# Fitting an antibody to a charged helical surface

This site posed a problem of mixed chemistry: acidic and basic side chains sat close together on helices, beside a hydrophobic patch. A binder had to pair the charges while covering the nonpolar surface. The target was D,D-heptose 1,7-bisphosphate phosphatase from an unclassified Candidatus Micrarchaeota organism, possibly just one domain of it.

Target: MKKKAVFLDRDGVINEYNEGYVKNVGEFRFIEGALEGMKVLHDAGFLLFIISNQAGVAKGRVRHEDLEGIGRHMEVELGKKGVEIKKTYYCTHSREENCNCRKPKTRFLLEAAEEFGISLQDSWVVGDNTSDIKMGKDAGCKTVLVKTGLGGRDGNFNVNADFVCEDLLEAAGRIVERSAD

Starting antibody Fv: VH: DVQLQESGPSLVKPSQTLSLTCSVTGDSVLNHTLSWIRKFPGNRLEYMGYVLDDGRINYNPSLKSRISITRDTSKNQYYLDLNSVTTEDTATYYCANTLRGYWGQGTLVTVSA VL: DIVLTQSPATLSVTPGNSVSLSCRASQSVGLMLHWYQQKSHESPRLLIKFGAVRVSGIPSRFSGSGSGTDFTLSINSVETEDFGMYFCQQFNSSPRTFGGGTKLEIK

Computed backbone of the complex, before any changes:
């Protein structure tokens, strides 16, 4: 039986994000309601994944070990609520490198679907950037744009999400409502 | 800012259809889950049903044979029809987006001969 | 139908004191529970969403806790404007239901 998933952007969806890079655990702050939103989705039977572009690594502004430290911190805090992230996918390339994994490319979604037996048509992408929405649509997922973080104001792609929500907690509520049938 | 406003008759005779309108300003009906909720005398609240942003509808089974919820996207309105009313349908009727906490002011409908 | 039992039905309190209001669900609703305040002649006002998350603009003296079947709304240092009805509402299962309410009144 195929499973359902939610693919989450990290910056601007789970953690606060403004103009710079989140360089380490000391700069990492959960957005209010994000942990609750993840628990709502987890308890509703969605597998949770993170897909995040981290160009700061290629640009020398984020160290690999600090990126890993953020991941461990998130796992600890989510574990306190009984919530598991199934897998985190980072693209650590710059845009100029033309890699095969940077969003809106769908490689990580397709890898997750194959590895974990996921029905993408029953799955969702939640992001604050138009690249997240394009990735989700191209892979056949449903999509939510949150107004936290960039709020879709990046302007890089002309795409429309299935929902526009204030934050991840509202997104979680809407996803569960829509999927209850 | 989003506002919801109920309108319709304040008095309906038994066996008739109660028909109410919810007008939405400040946003499109396409961006909301809209619920109809009523408050009976004695402060009991009942969730009558809701329509999702994609048009799918959920009715309270206790009302399923009598209730109809519809919307008109061009007029930015939601509608409630409740057929075959009795005096037990006397209540204050609200339209709401409960997830976001938006409520209309409510409209009292009295069912009497 | 999921039955939400609120207790106590009436709670008399002197302003400045703290109170806790209980909502018990007949079966688990996870985090899918909201708390509302309704004052006389007003529409319900959403206070706490998903059991614990305070709505923007709601005073910090309001807090929520719990999950599953047992939920608590706490009001620290009750103010005179807090008197009125308090309802919990679940949206985990169809039909969505409300509790019977707790009336908070001046002692």

Nothing was measured in a lab; structures and outcomes alike came from computation. Numbering runs sequentially along each chain. Antibody residues are marked heavy or light, and unmarked residues belong to the target. Each mutant was built from and compared with the incumbent, the best design so far.

## CDR-L1 and the edge of the hydrophobic patch

The first mutant combined heavy H32Q, light G30N and light M32R, and was computed to be positive for binding. Light N30 reached D43, where glycine had made no steady contact. Light R32 kept methionine's packing against V176 but gave up V40, and neither heavy H32 nor its replacement held the target steadily. The added contact may have helped, though no change was tested alone. This mutant became the incumbent.

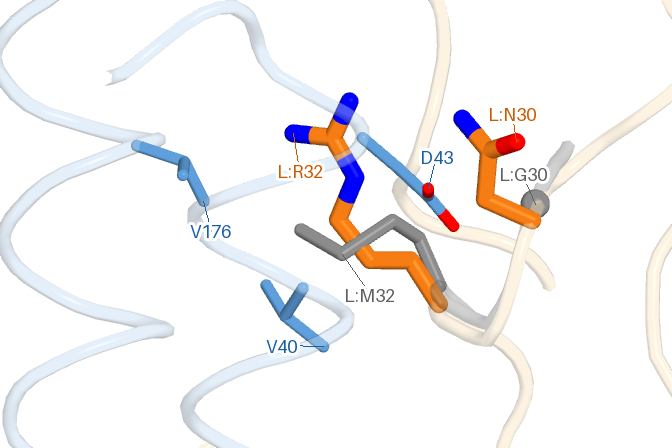
Light M32R and G30N near V40, D43 and V176, with old side chains gray, new ones orange and target residues blue. The close-ups each come from a single predicted structure, whose polar contacts are dashed; the description keeps to bonds found in a majority of the models.

## The heavy-chain charge pairs and CDR-L2

All told, the mutant with heavy T33L, heavy R100F, light L31N and light V53M was predicted to bind far more weakly. It had no reliable placement, so only the old contacts offered clues. Heavy T33 had hydrogen-bonded to E177 and heavy R100 had formed a salt bridge with E170, roles that leucine and phenylalanine side chains cannot fill. Light L31 had rested against E36, K39 and V40, and light V53 against E36 and L169.

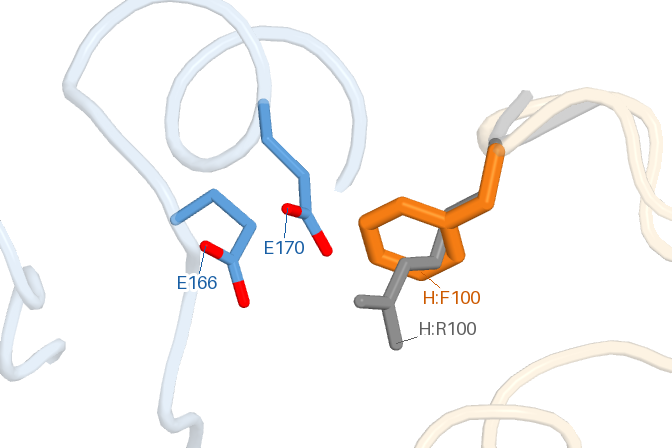
Heavy R100F near E166 and E170, with the mutant laid onto the incumbent's pose.

If tested, heavy L52R and R100S with light L31H and R32Y would be expected to come out far behind the incumbent. Heavy R52 traded packing on E177 for a salt bridge with D181, but lay against the like-charged R178. Heavy S100 only grazed E170, light H31 kept just K39, and light Y32 moved from V176 to V40. Heavy R56 also lost its hydrogen bond to the R178 backbone, and light N30 left D43. One new ion pair apparently could not repay these losses.

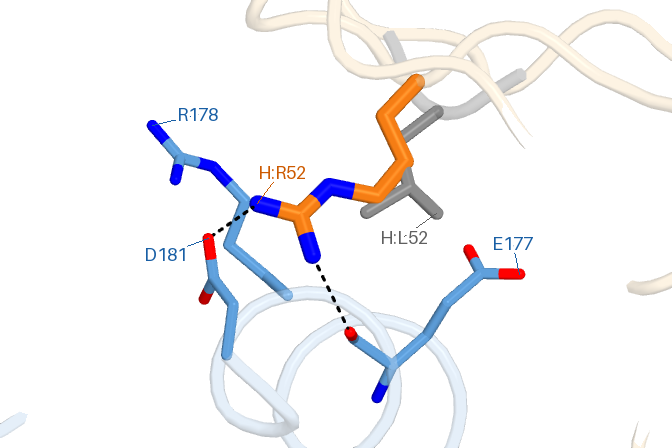
Heavy L52R near E177, R178 and D181.

The takeaway for heavy R100A with light F50L and V53K was that predicted binding deteriorated sharply. No trustworthy pose emerged. Alanine removed the charge facing E170, while leucine replaced the ring that had spanned V40, L169 and G173. Lysine put a charge where valine had covered L169, so any of the three could have contributed.

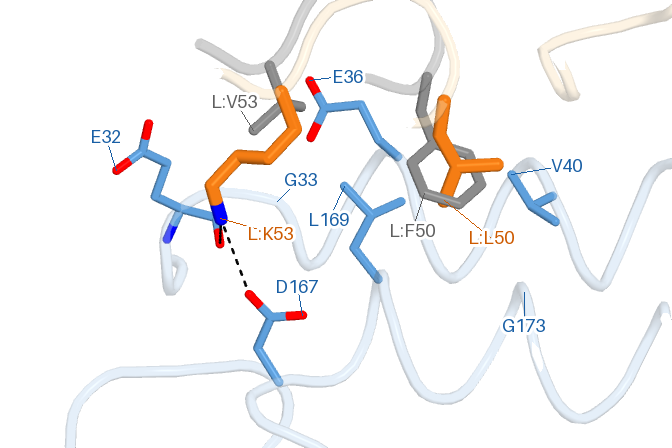
Light V53K and F50L with E36, V40, L169, G173 and their neighbors.

Heavy D54Q with light L31T and F50Y was computed to be strongly negative for binding, and its placement was uncertain. Neutral glutamine could not reproduce the salt bridge from heavy D54 to R178. Both light-chain changes brought hydroxyl groups to positions that had packed on V40, plausibly a poor match for that nonpolar surface.

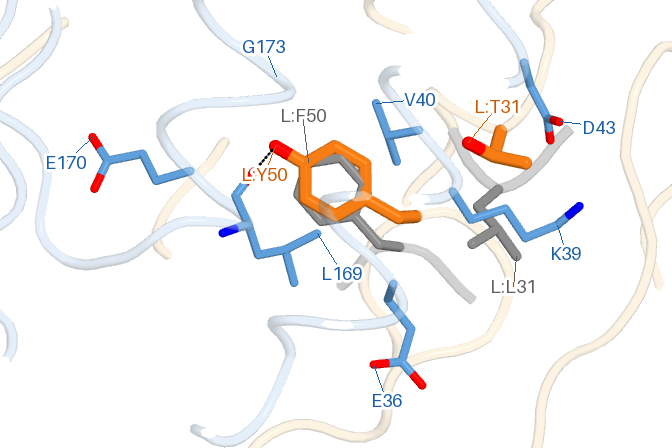
Light F50Y and L31T with K39, V40, L169, G173 and their neighbors.

Overall, the mutant carrying light L31I, R32K and F50S was modelled as a much weaker binder. The pose shifted, and light S50 kept none of the ring's contacts. Light I31 retained V40 but exchanged E36 and K39 for D43 and A44. Light K32 touched V176 and A180, close to the like-charged K4. Heavy Y50 and L52 picked up D181, but heavy T33 lost its bond to E177 and heavy D54 its packing on R178. Changes on one chain had thus disturbed the other's contacts.

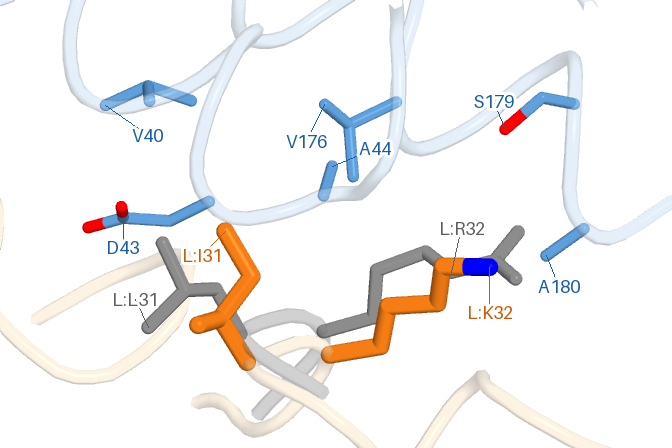
Light L31I and R32K near V40, D43, A44, V176 and A180, with the old binder laid onto the new pose.

## The loops around R174 to D181

In a test, heavy N31G and R56K with light R54Y would be expected to trail the incumbent. Heavy G31 gained a backbone hydrogen bond to R174, which asparagine had only brushed. Heavy K56 escaped arginine's closeness to the like-charged R178, but lost the hydrogen bond to its backbone and merely skimmed D181. Light position 54 stayed marginal at E32. The lost bond may have outweighed the gains.

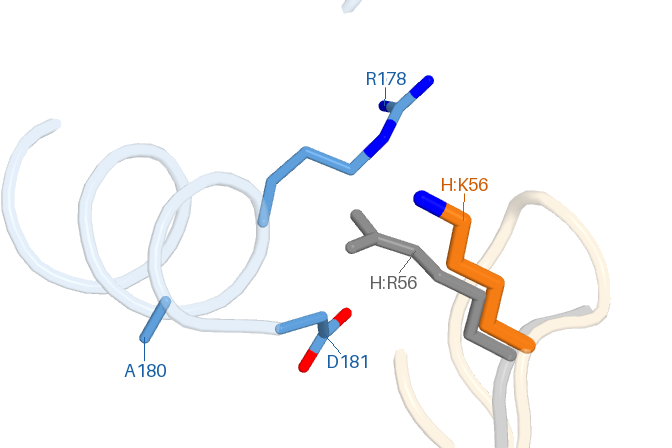
Heavy R56K near R178, A180 and D181.

For heavy T33V and L99F with light R32H and V53W, the upshot was a steep fall in predicted binding. The complex could not be placed with confidence. Valine resembles threonine in shape but lacks the hydroxyl to bond with E177. Rings replaced heavy L99 against G173 and R174, light R32 against V176, and light V53 against E36 and L169, possibly crowding the interface.

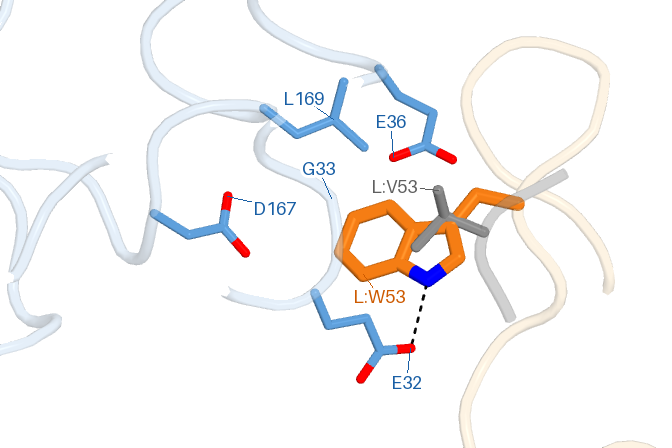
Light V53W near E32, G33, E36, D167 and L169.

Computed against the incumbent, heavy N31Y, R56H and L99I with light R96K proved heavily unfavorable for binding. There was no dependable pose to inspect. The changes touched a faint contact with R174, the bond to the R178 backbone, the packing on G173 and R174, and the light R96 salt bridge with E177. Isoleucine branches nearer the backbone than leucine, and lysine lacks arginine's broad guanidinium group, so even these conservative swaps might have mattered.

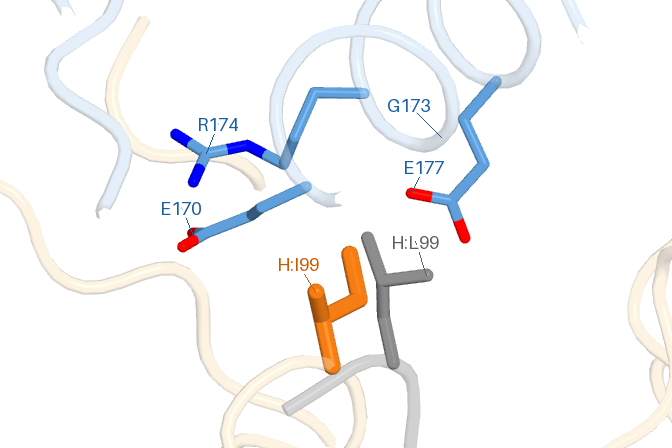
Heavy L99I near E170, G173, R174 and E177.

## The rim and the central contacts

Taken together, heavy N31L and N58K with light G51A and A52T were predicted to bind more strongly. Heavy L31 made a backbone hydrogen bond to R174, as glycine had earlier, suggesting that the bond needed no particular side chain. Heavy K58 and light T52 newly grazed D181 and E36 respectively, while light position 51 still had no steady contact. All four changes were carried forward.

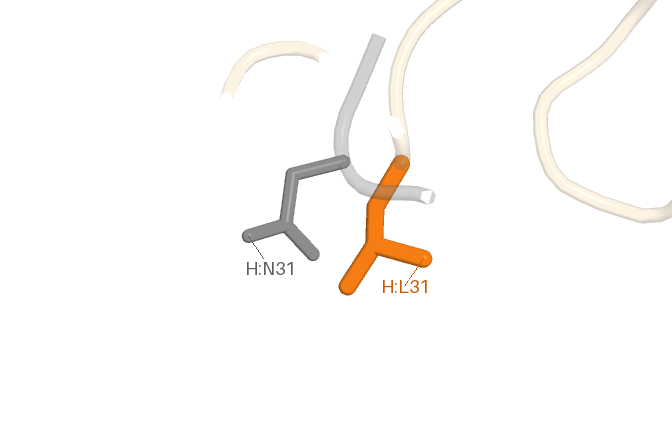
Heavy N31L, with no target residue close enough to be drawn.

Put to the test, heavy L34W and I57V with light N92K and S93G would be expected to finish ahead of the incumbent. None of these positions held a steady target contact before or after. Elsewhere, heavy Q32 gained a hydrogen bond to R174, and heavy R100 gained one to the V164 backbone. The changes may have adjusted the loops indirectly, though the contacts did not reveal which was responsible. This became the incumbent.

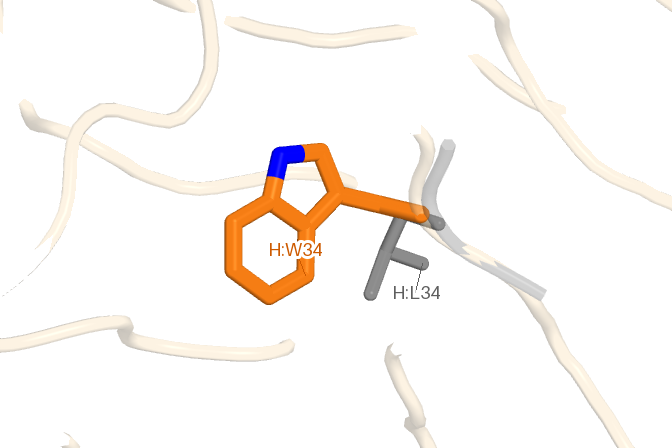
Heavy L34W, with no target residue near enough to be drawn.

The verdict on heavy Y50H and L52E with light F50T was that modelled binding worsened greatly. No convincing arrangement was found. Heavy Y50 had only brushed E177, but heavy L52 had packed against it, so glutamate there risked repulsion. Threonine was probably too small to cover V40, L169 and G173 as light F50 had.

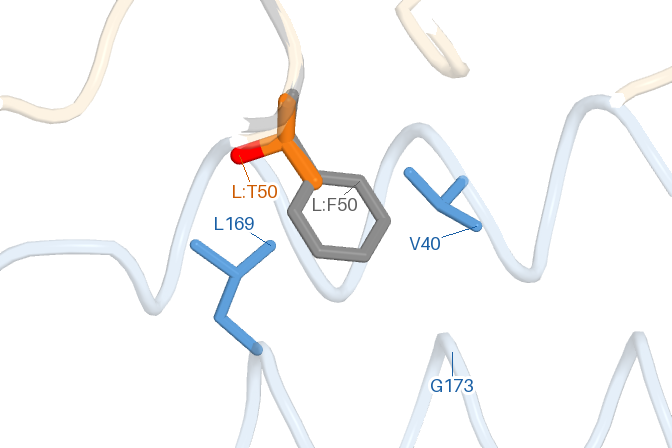
Light F50T near V40, L169 and G173, with the mutant laid onto the incumbent's pose.

Heavy T33K with light N30R and T52R was computed to be very detrimental to binding, leaving the pose unresolved. The old residues had met E177, D43 and, faintly, E36, so positive charges looked complementary. The long side chains may simply not have fitted where short ones had sat.

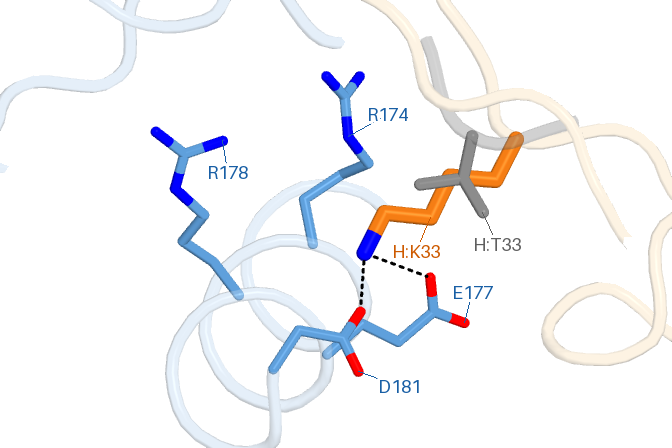
Heavy T33K near R174, E177, R178 and D181.

On balance, heavy T33V, L52Q and K58E with light F50Y were predicted to bind much more weakly. Heavy V33 lost the hydrogen bond to E177, and both it and heavy Q52 barely reached that residue. Heavy E58 lost lysine's slight contact with A180 and D181. Light Y50 kept V40 and L169 but not G173, while light L31 and R32 let go of V40 and V176 respectively. Both chains seemed to have loosened.

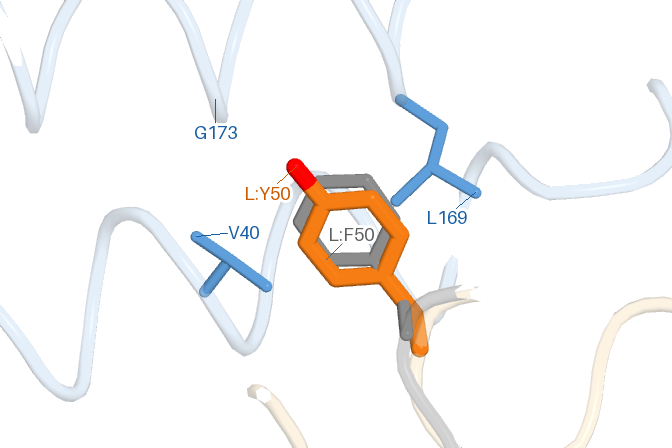
Light F50Y near V40, L169 and G173.

## The whole interface

The best design combined heavy N31L, H32Q, L34W, I57V and N58K with light G30N, M32R, G51A, A52T, N92K and S93G. Its predicted binding was far better than the starting design's, with a confidently modelled interface.

Final design: VH: DVQLQESGPSLVKPSQTLSLTCSVTGDSVLLQTWSWIRKFPGNRLEYMGYVLDDGRVKYNPSLKSRISITRDTSKNQYYLDLNSVTTEDTATYYCANTLRGYWGQGTLVTVSA VL: DIVLTQSPATLSVTPGNSVSLSCRASQSVNLRLHWYQQKSHESPRLLIKFATVRVSGIPSRFSGSGSGTDFTLSINSVETEDFGMYFCQQFKGSPRTFGGGTKLEIK

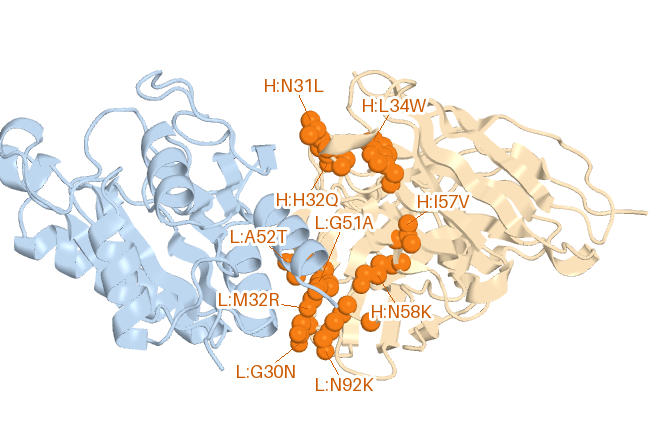
The final complex, with the target pale blue, the binder pale orange and side chains that differ from the start as orange spheres.

Because changes always came in groups, each position's importance remained an inference. The predictions favored specific partners for the target's charges: arginine at heavy 100 for E170, threonine at heavy 33 and arginine at light 96 for E177, and aspartates at heavy 53 and 54 for the R174 and R178 pair. Arginine at heavy 56 supplied a bond to the R178 backbone.

For packing, they favored phenylalanine at light 50 over V40, L169 and G173, flanked by light L31 and V53, with leucines at heavy 52 and 99. Predicted gains came from changes at or beyond the rim, accompanied by new contacts to D43, R174 and the V164 backbone. The predictions argued against removing established charge pairs, resizing or adding polarity to the central hydrophobic residues, and introducing long cationic side chains merely because an acid lay nearby.